User: What surface does this minibinder cover on its target, the flagellar assembly factor FliW from Desulfovibrionaceae?

Target: MARNKEIEIDTRLGRRSVDADKVVHFPRGLAGFENERDFILLQIRPEAPLLILQSMSNPVVGLLVADPYSFMEKSAYAPAMGEAEKQLLRISDLDEAAVLVTVTIPAGQPGEAALNLAGPIVINSRERVGLQVPQCSDGPQQIYMHSLKPVGESGQAEKSEAAPAE

Starting binder: QNFLFDFLDPDEFLVVIEFLEVLIDKDEFSEEYIKELKKKLRYYANKLPGEEGEFFKGMLKYLN

Modelled complex:
């Protein structure tokens, strides 16, 4: 299996060399970008919480996204999907897929930047197919980025370490 | 869609991303890193006209 064919594309981060085997097909595009069908995830920095979901064909279409499960338990956020969506994604249940959420930044109050929980992006990494799945309006809509890793809160850090010191 | 993200060049966009990463976990970053980020934010706040400049000024204000 040869999967090492790199190609160069223009992206929101400038020109990048990417692995063509990592392209994800979106049969319905994304909200607001329904004609963009092929995307790739760009790492901004190793181990960084934010990535860019970059259109393969339009350099200015690159969405800031995050893995919500870097910050919360799967029991706290599990996108609902109908059978048609599961069929398009070729999955039986959400555990077979990766979930990403987009970032919004309100003009004038950038400290209120938030993860958008109402329109998650679900990707079957094995089949290289993705779908944006709108959520019911009575569920959680967003979570402020400043509240994802509370500092000075009376709890303790949620970063799970191998062994706590005594 | 915020049109400011649609027109930022890669260097400007990276500064916004750096701000957001500090917003998520300020303690992950040294005082020197945050000081350099503020310097970049001030630079673009002064360089860019109109709403783009105001956007970077807002980020700088939040960190101050």
């Amino acid at each position: 299996m040869a999967r090492n064919k790199e190609i160069e594309i223009d992206t929101r981060l400038g020109r990048r060399s990417v692995d063509a085997d990592k392209v994800v097909h979106f049969p319905r595009g994304l909200a607001g970008f329904e004609n963009e069908r092929d995307f790739i995830l760009l790492q901004i920095r190793p181990e960084a919480p934010l990535l860019i979901l970059q259109s393969m064909s339009n350099p200015v279409v690159g969405l800031l996204v995050a893995d919500p499960y870097s910050f919360m338990e799967k029991s706290a956020y599990a996108p609902a999907m109908g059978e048609a969506e599961k069929q398009l994604l070729r999955i039986s249940d959400l555990d077979e897929a990766a979930v990403l959420v987009t970032v919004t930044i309100p003009a004038g109050q950038p400290g209120e930047a938030a993860l958008n929980l109402a329109g998650p992006i679900v990707i079957n990494s094995r089949e290289r197919v993705g779908l944006q799945v709108p959520q019911c309006s009575d569920g959680p809509q967003q979570i402020y980025m400043h509240s994802l890793k509370p500092v000075g809160e009376s709890g303790q850090a949620e970063k799970s370490e191998a062994a706590p010191a005594e | 869609q915020n049109f400011l993200f649609d027109f930022l060049d890669p260097d400007e966009f990276l500064v916004v991303i750096e701000f957001l990463e500090v917003l998520i976990d300020k303690d992950e970053f040294s005082e020197e890193y945050i000081k350099e980020l503020k310097k970049k934010l001030r630079y673009y706040a002064n360089k860019l006209p109109g709403e783009e400049g105001e956007f970077f000024k807002g980020m700088l204000k939040y960190l101050n």

Advisor: It covers a largely hydrophobic surface. The binder's first helix lies across FliW's Leu13, Leu50, Leu64 and Met145, while its third helix meets FliW's loop from Ile105 to Gly111. All structures and binding outcomes here are computed, not measured. Each design is compared with the reference, the best one so far.

User: What happens with leucine in place of Phe19, histidine in place of Phe55 and leucine in place of Met59?

Advisor: This design is expected to reduce affinity sharply. Both leucines still touch FliW's Pro110, but His55, in the third helix, leaves FliW's Ile105 for Ala107 and Gly108, hydrogen bonding to the latter's backbone. The first helix gains contact with FliW's Leu50 but loses some with Leu64, Gly111 and Met145. Poorer hydrophobic packing may be responsible, though no replacement is isolated.

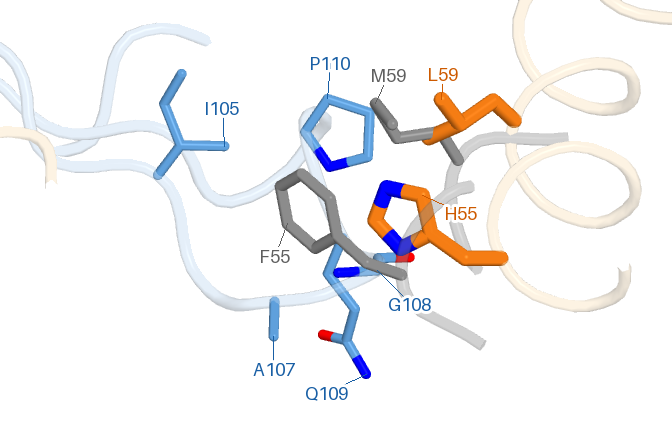
Histidine in place of Phe55 and leucine in place of Met59, with old side chains gray, new ones orange and FliW residues, including Ile105, Gly108 and Pro110, blue. The close-ups each come from a single predicted structure, whose polar contacts are dashed; a bond that most other predictions lack is treated as absent in the text.

User: And phenylalanine in place of Pro10, with methionine in place of Phe19?

Advisor: A large reduction in affinity is expected. In the reference, these first-helix positions rest on FliW's Leu13 and Gly14, and on its Pro110, respectively. The new design cannot be placed reliably, so contacts cannot explain the loss.

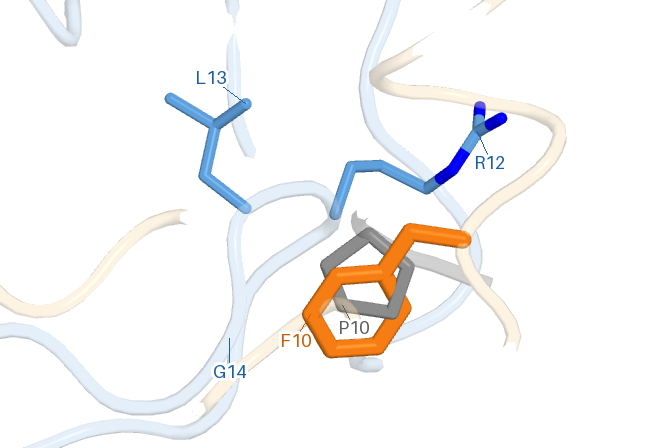
Phenylalanine in place of Pro10, overlaid on the reference pose beside FliW's Arg12, Leu13 and Gly14.

User: What about tyrosine in place of Phe55?

Advisor: That alone is expected to reduce affinity greatly. The binder's Phe55 sits against FliW's Ile105, whereas the tyrosine design has no dependable pose. Perhaps the added hydroxyl is hard to accommodate in this nonpolar spot.

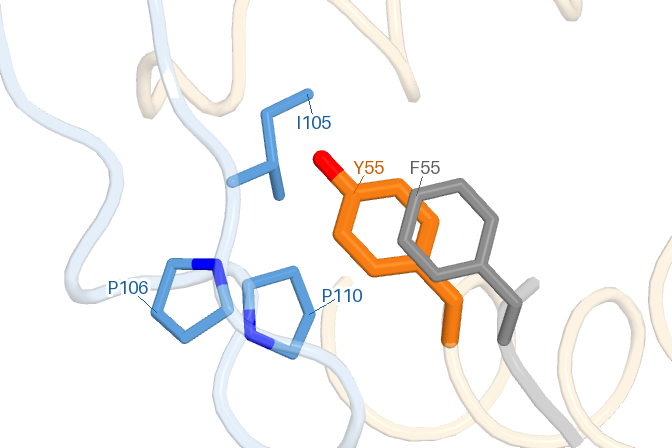
Tyrosine in place of Phe55, overlaid on the reference pose near FliW's Ile105, Pro106 and Pro110.

User: Methionine in place of Asp6?

Advisor: It is expected to enhance affinity, and this design becomes the reference. Asp6, in the binder's N-terminal loop, only grazes FliW's Arg12 and Val60, while methionine settles against its Phe33 and Val60. A flexible hydrophobic chain probably suits that patch better than a carboxylate.

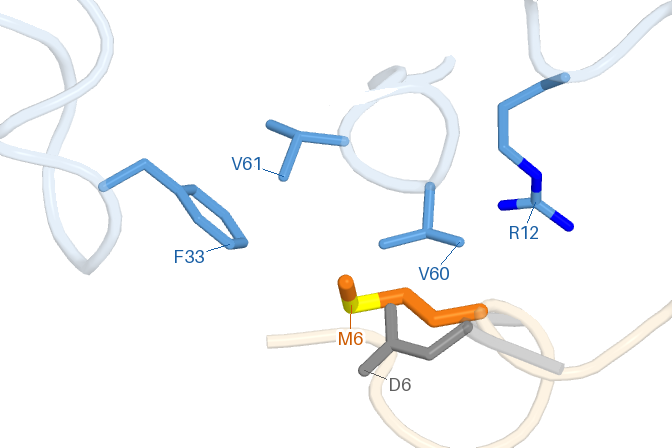
Methionine in place of Asp6, with FliW's Arg12, Phe33 and Val60.

User: Serine in place of Gln1, plus arginine in place of Met59?

Advisor: Expected affinity falls steeply. The binder's Gln1 brushes FliW's Phe33 and its Met59 lies on FliW's Pro110, but the new design has no trustworthy placement. Putting a charge against that proline could be costly, although the replacements are not separated here.

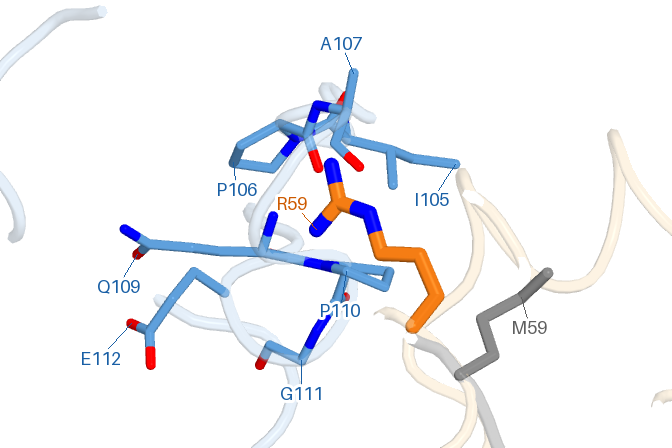
Arginine in place of Met59, overlaid on the reference pose near FliW's Ile105, Pro110 and Gly111.

User: How does isoleucine in place of Phe3 fare?

Advisor: Predicted affinity is about the same. Neither residue at this loop position holds a steady contact with FliW, and the binder's Leu14 loses touch with FliW's Leu13 at no evident cost. Phe3 stays.

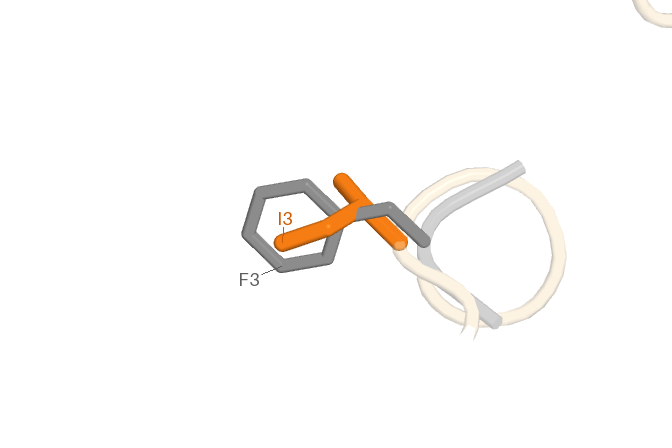
Isoleucine in place of Phe3, with no FliW residue near enough to draw.

User: Phenylalanine in place of Asn2, with alanine in place of Val15?

Advisor: The pair is expected to leave affinity essentially unchanged, and is not kept. The binder's Asn2 hydrogen bonds to the backbone of FliW's Ile105, while phenylalanine finds no lasting partner. Position 15, in the first helix, has none before or after.

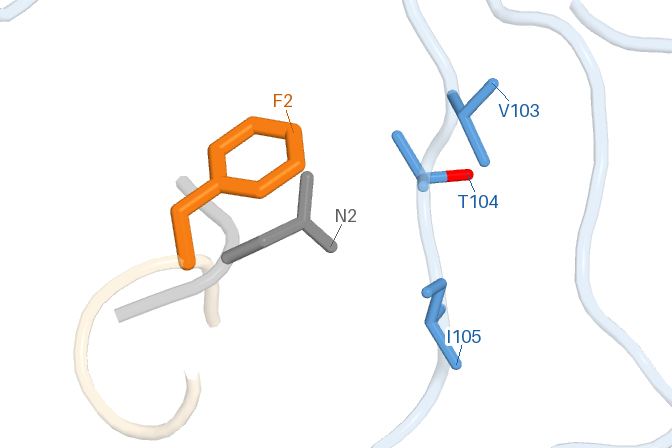
Phenylalanine in place of Asn2, with FliW's Val103, Thr104 and Ile105.

User: Valine in place of Phe19?

Advisor: This is expected to reduce affinity substantially. The ring's contact with FliW's Pro110 disappears, and the binder's Phe13 and Leu23 lose FliW's Leu64 and Gly111, respectively, though its Phe29 gains FliW's Arg45. Valine is probably too short to reach the proline, and its branching is less suited to a helix.

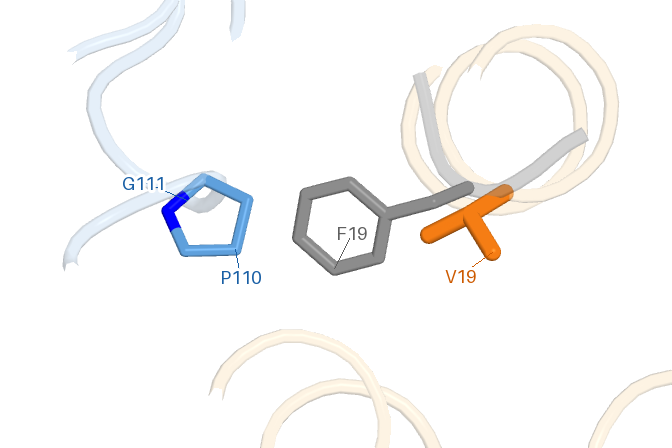
Valine in place of Phe19, with FliW's Pro110 and Gly111.

User: What of tryptophan in place of Asn2, serine in place of Phe13 and phenylalanine in place of Leu20?

Advisor: Together they are expected to reduce affinity markedly. The binder's Trp2 loses the backbone hydrogen bond and merely skims FliW. Its Ser13 hydrogen bonds to FliW's Arg12 but gives up the ring's packing on Ile52 and Leu64. Its Phe20 trades FliW's Leu50 for Leu64 and Ala113, and its Phe5 leaves FliW's Ile105. Losing the ring at position 13 is one plausible cause among several.

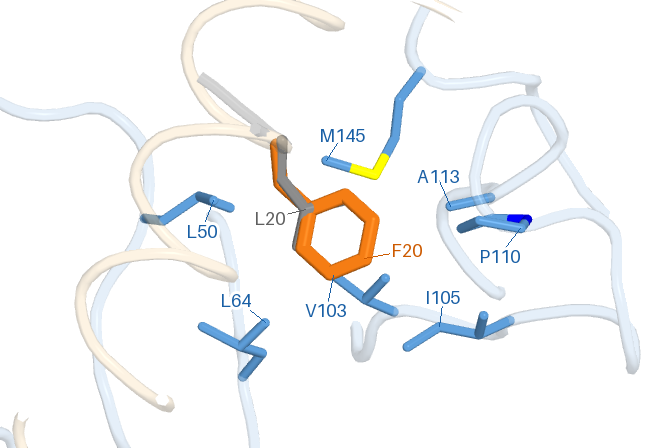
Phenylalanine in place of Leu20, with FliW's Leu50, Leu64, Ile105, Ala113 and Met145.

User: And phenylalanine in place of Asn2 by itself?

Advisor: No real change in affinity is expected, so the reference stands. The hydrogen bond to FliW's Ile105 gives way to packing against its Phe33, possibly an even trade. The binder's Leu14 also loses FliW's Leu13.

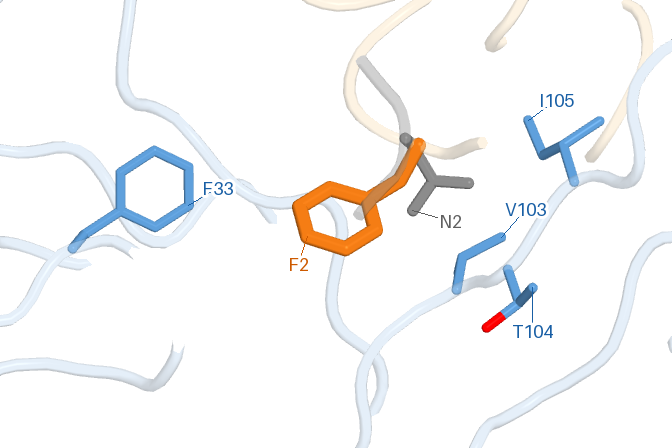
Phenylalanine in place of Asn2, with FliW's Phe33 and Ile105.

User: Serine in place of Gln1, leucine in place of Phe5 and glutamate in place of Pro10?

Advisor: This combination is expected to enhance affinity, and all three join Met6 in the reference. Position 1 shifts its faint contact from FliW's Phe33 to Ile105. The binder's Leu5 keeps the backbone hydrogen bond to FliW's Arg12 and the packing on Ile105. Its Glu10 stays on FliW's Leu13 and Gly14, without the contact that proline makes with Arg12 in the previous reference. These small shifts do not explain the gain.

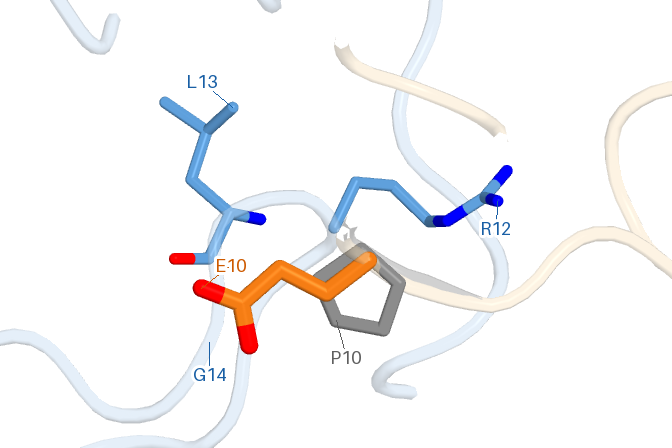
Glutamate in place of Pro10, with FliW's Arg12, Leu13 and Gly14.

User: On this reference, what does isoleucine in place of Phe3 do?

Advisor: Again, expected affinity holds level. Neither side chain engages FliW consistently, and Phe3 remains.

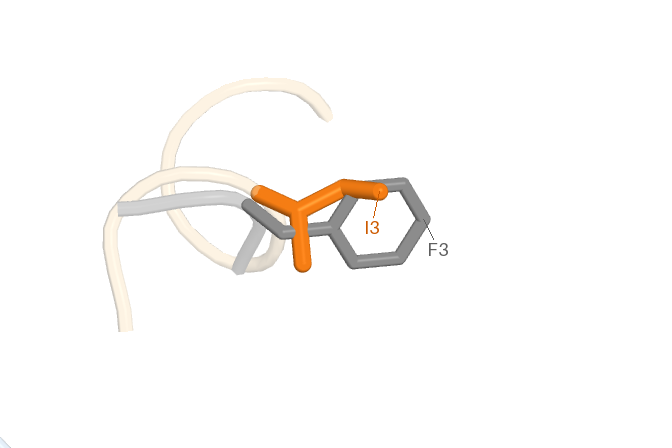
Isoleucine in place of Phe3, with no FliW residue within drawing range.

User: Phenylalanine in place of Asn2 together with isoleucine in place of Phe3?

Advisor: They are expected to make little difference to affinity, and neither is retained. Position 2 exchanges hydrogen bonds to the backbone of FliW's Val103 and Ile105 for packing on its Phe33, Gly62 and Leu63, which may balance out. Position 3 stays unengaged.

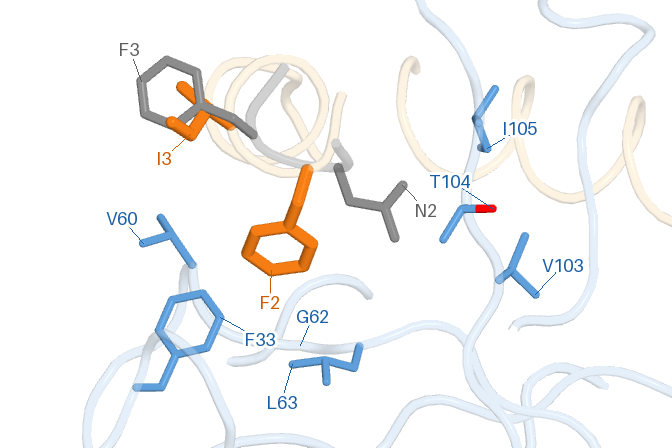
Phenylalanine in place of Asn2 and isoleucine in place of Phe3, with FliW's Phe33, Gly62, Leu63 and Ile105.

User: Alanine in place of Gly58?

Advisor: Affinity is predicted to stay much as it is. The added methyl in the third helix turns a glancing contact with FliW's Pro110 into packing, apparently too little to matter. Glycine stays.

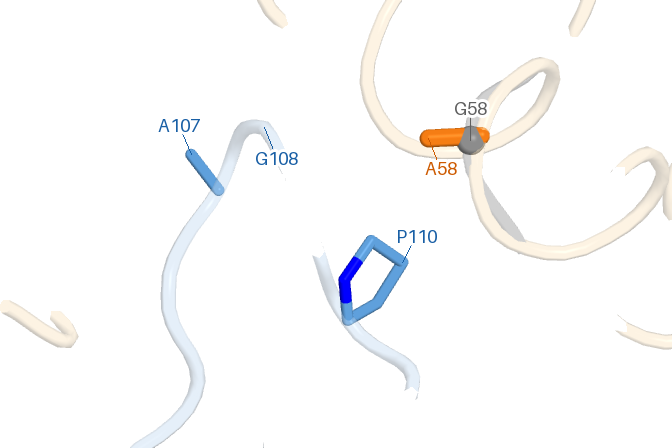
Alanine in place of Gly58, with FliW's Ala107, Gly108 and Pro110.

User: What if phenylalanine in place of Asn2 accompanies alanine in place of Gly58?

Advisor: The expected effect on affinity is neutral, leaving the reference as it is. The binder's Phe2 swaps the hydrogen bonds for FliW's Phe33 and Leu63, while its Ala58 meets FliW's Pro110 and its Met6 regains FliW's Val60. Added contacts need not improve a prediction.

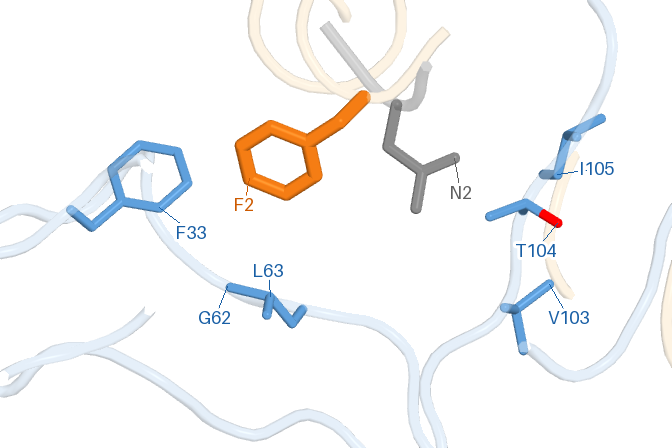
Phenylalanine in place of Asn2, with FliW's Phe33, Leu63, Val103 and Ile105.

User: Phenylalanine in place of Asn2, with asparagine in place of Leu4?

Advisor: This pair is expected to enhance affinity, giving a new reference. The binder's Phe2 gives up asparagine's hydrogen bonds and lies against FliW's Thr104 and Ile105. Position 4 goes from grazing FliW's Ala107 to no stable contact. Meanwhile, the binder's Ser1 and Phe3 form backbone-to-backbone hydrogen bonds with FliW's Ala107 and Ile105, respectively, and Phe3 also packs against that alanine. Since phenylalanine without Asn4 is neutral, Asn4 may let the loop rearrange, alone or in concert with Phe2.

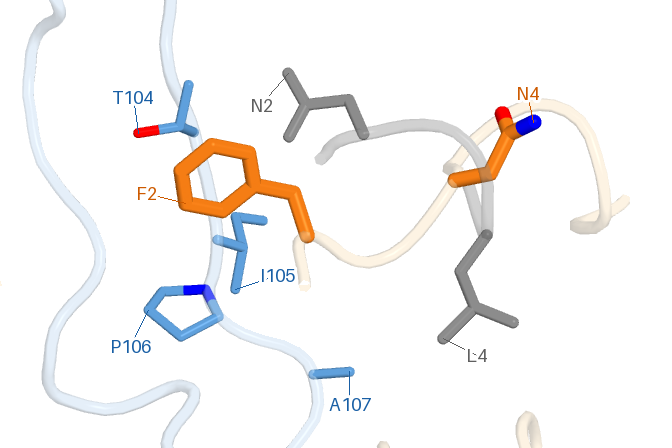
Phenylalanine in place of Asn2 and asparagine in place of Leu4, with the old binder overlaid on the new pose beside FliW's Thr104, Ile105 and Ala107.

User: Which design is best overall, and what does FliW want from a binder?

Advisor: The best is that latest reference: SFFNLMFLDEDEFLVVIEFLEVLIDKDEFSEEYIKELKKKLRYYANKLPGEEGEFFKGMLKYLN

It carries Ser1, Phe2, Asn4, Leu5, Met6 and Glu10. Its interface is modelled with confidence, and together the replacements are expected to enhance affinity greatly over the start.

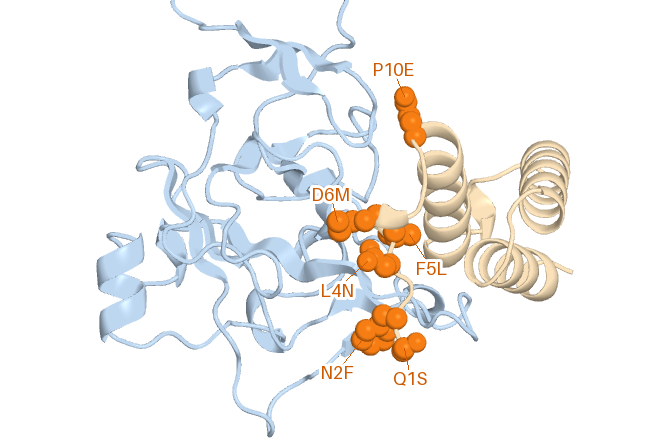
The whole final complex, with FliW pale blue, the binder pale orange and side chains that differ from the start as orange spheres.

The predictions favor a hydrophobic first-helix face, with the binder's Phe13, Ile17, Leu20 and Ile24 covering FliW's Ile44, Leu50, Ile52, Leu64, Phe71 and Met145, and its Glu21 forming a salt bridge with FliW's Arg45. They also favor keeping the binder's Phe19, Phe55 and Met59, large nonpolar side chains around FliW's Ile105 and Pro110.

The predicted gains come near the binder's N-terminus, where the favored arrangement has methionine at position 6 against FliW's Phe33 and Val60, and a backbone that pairs with FliW's Ile105 and Ala107. The clearest things to avoid are valine at binder position 19 and a hydroxyl on the ring at 55. Other replacements of the binder's Phe19, histidine at 55, serine at 13 and arginine at 59 also look unfavorable, though they appear only in combinations.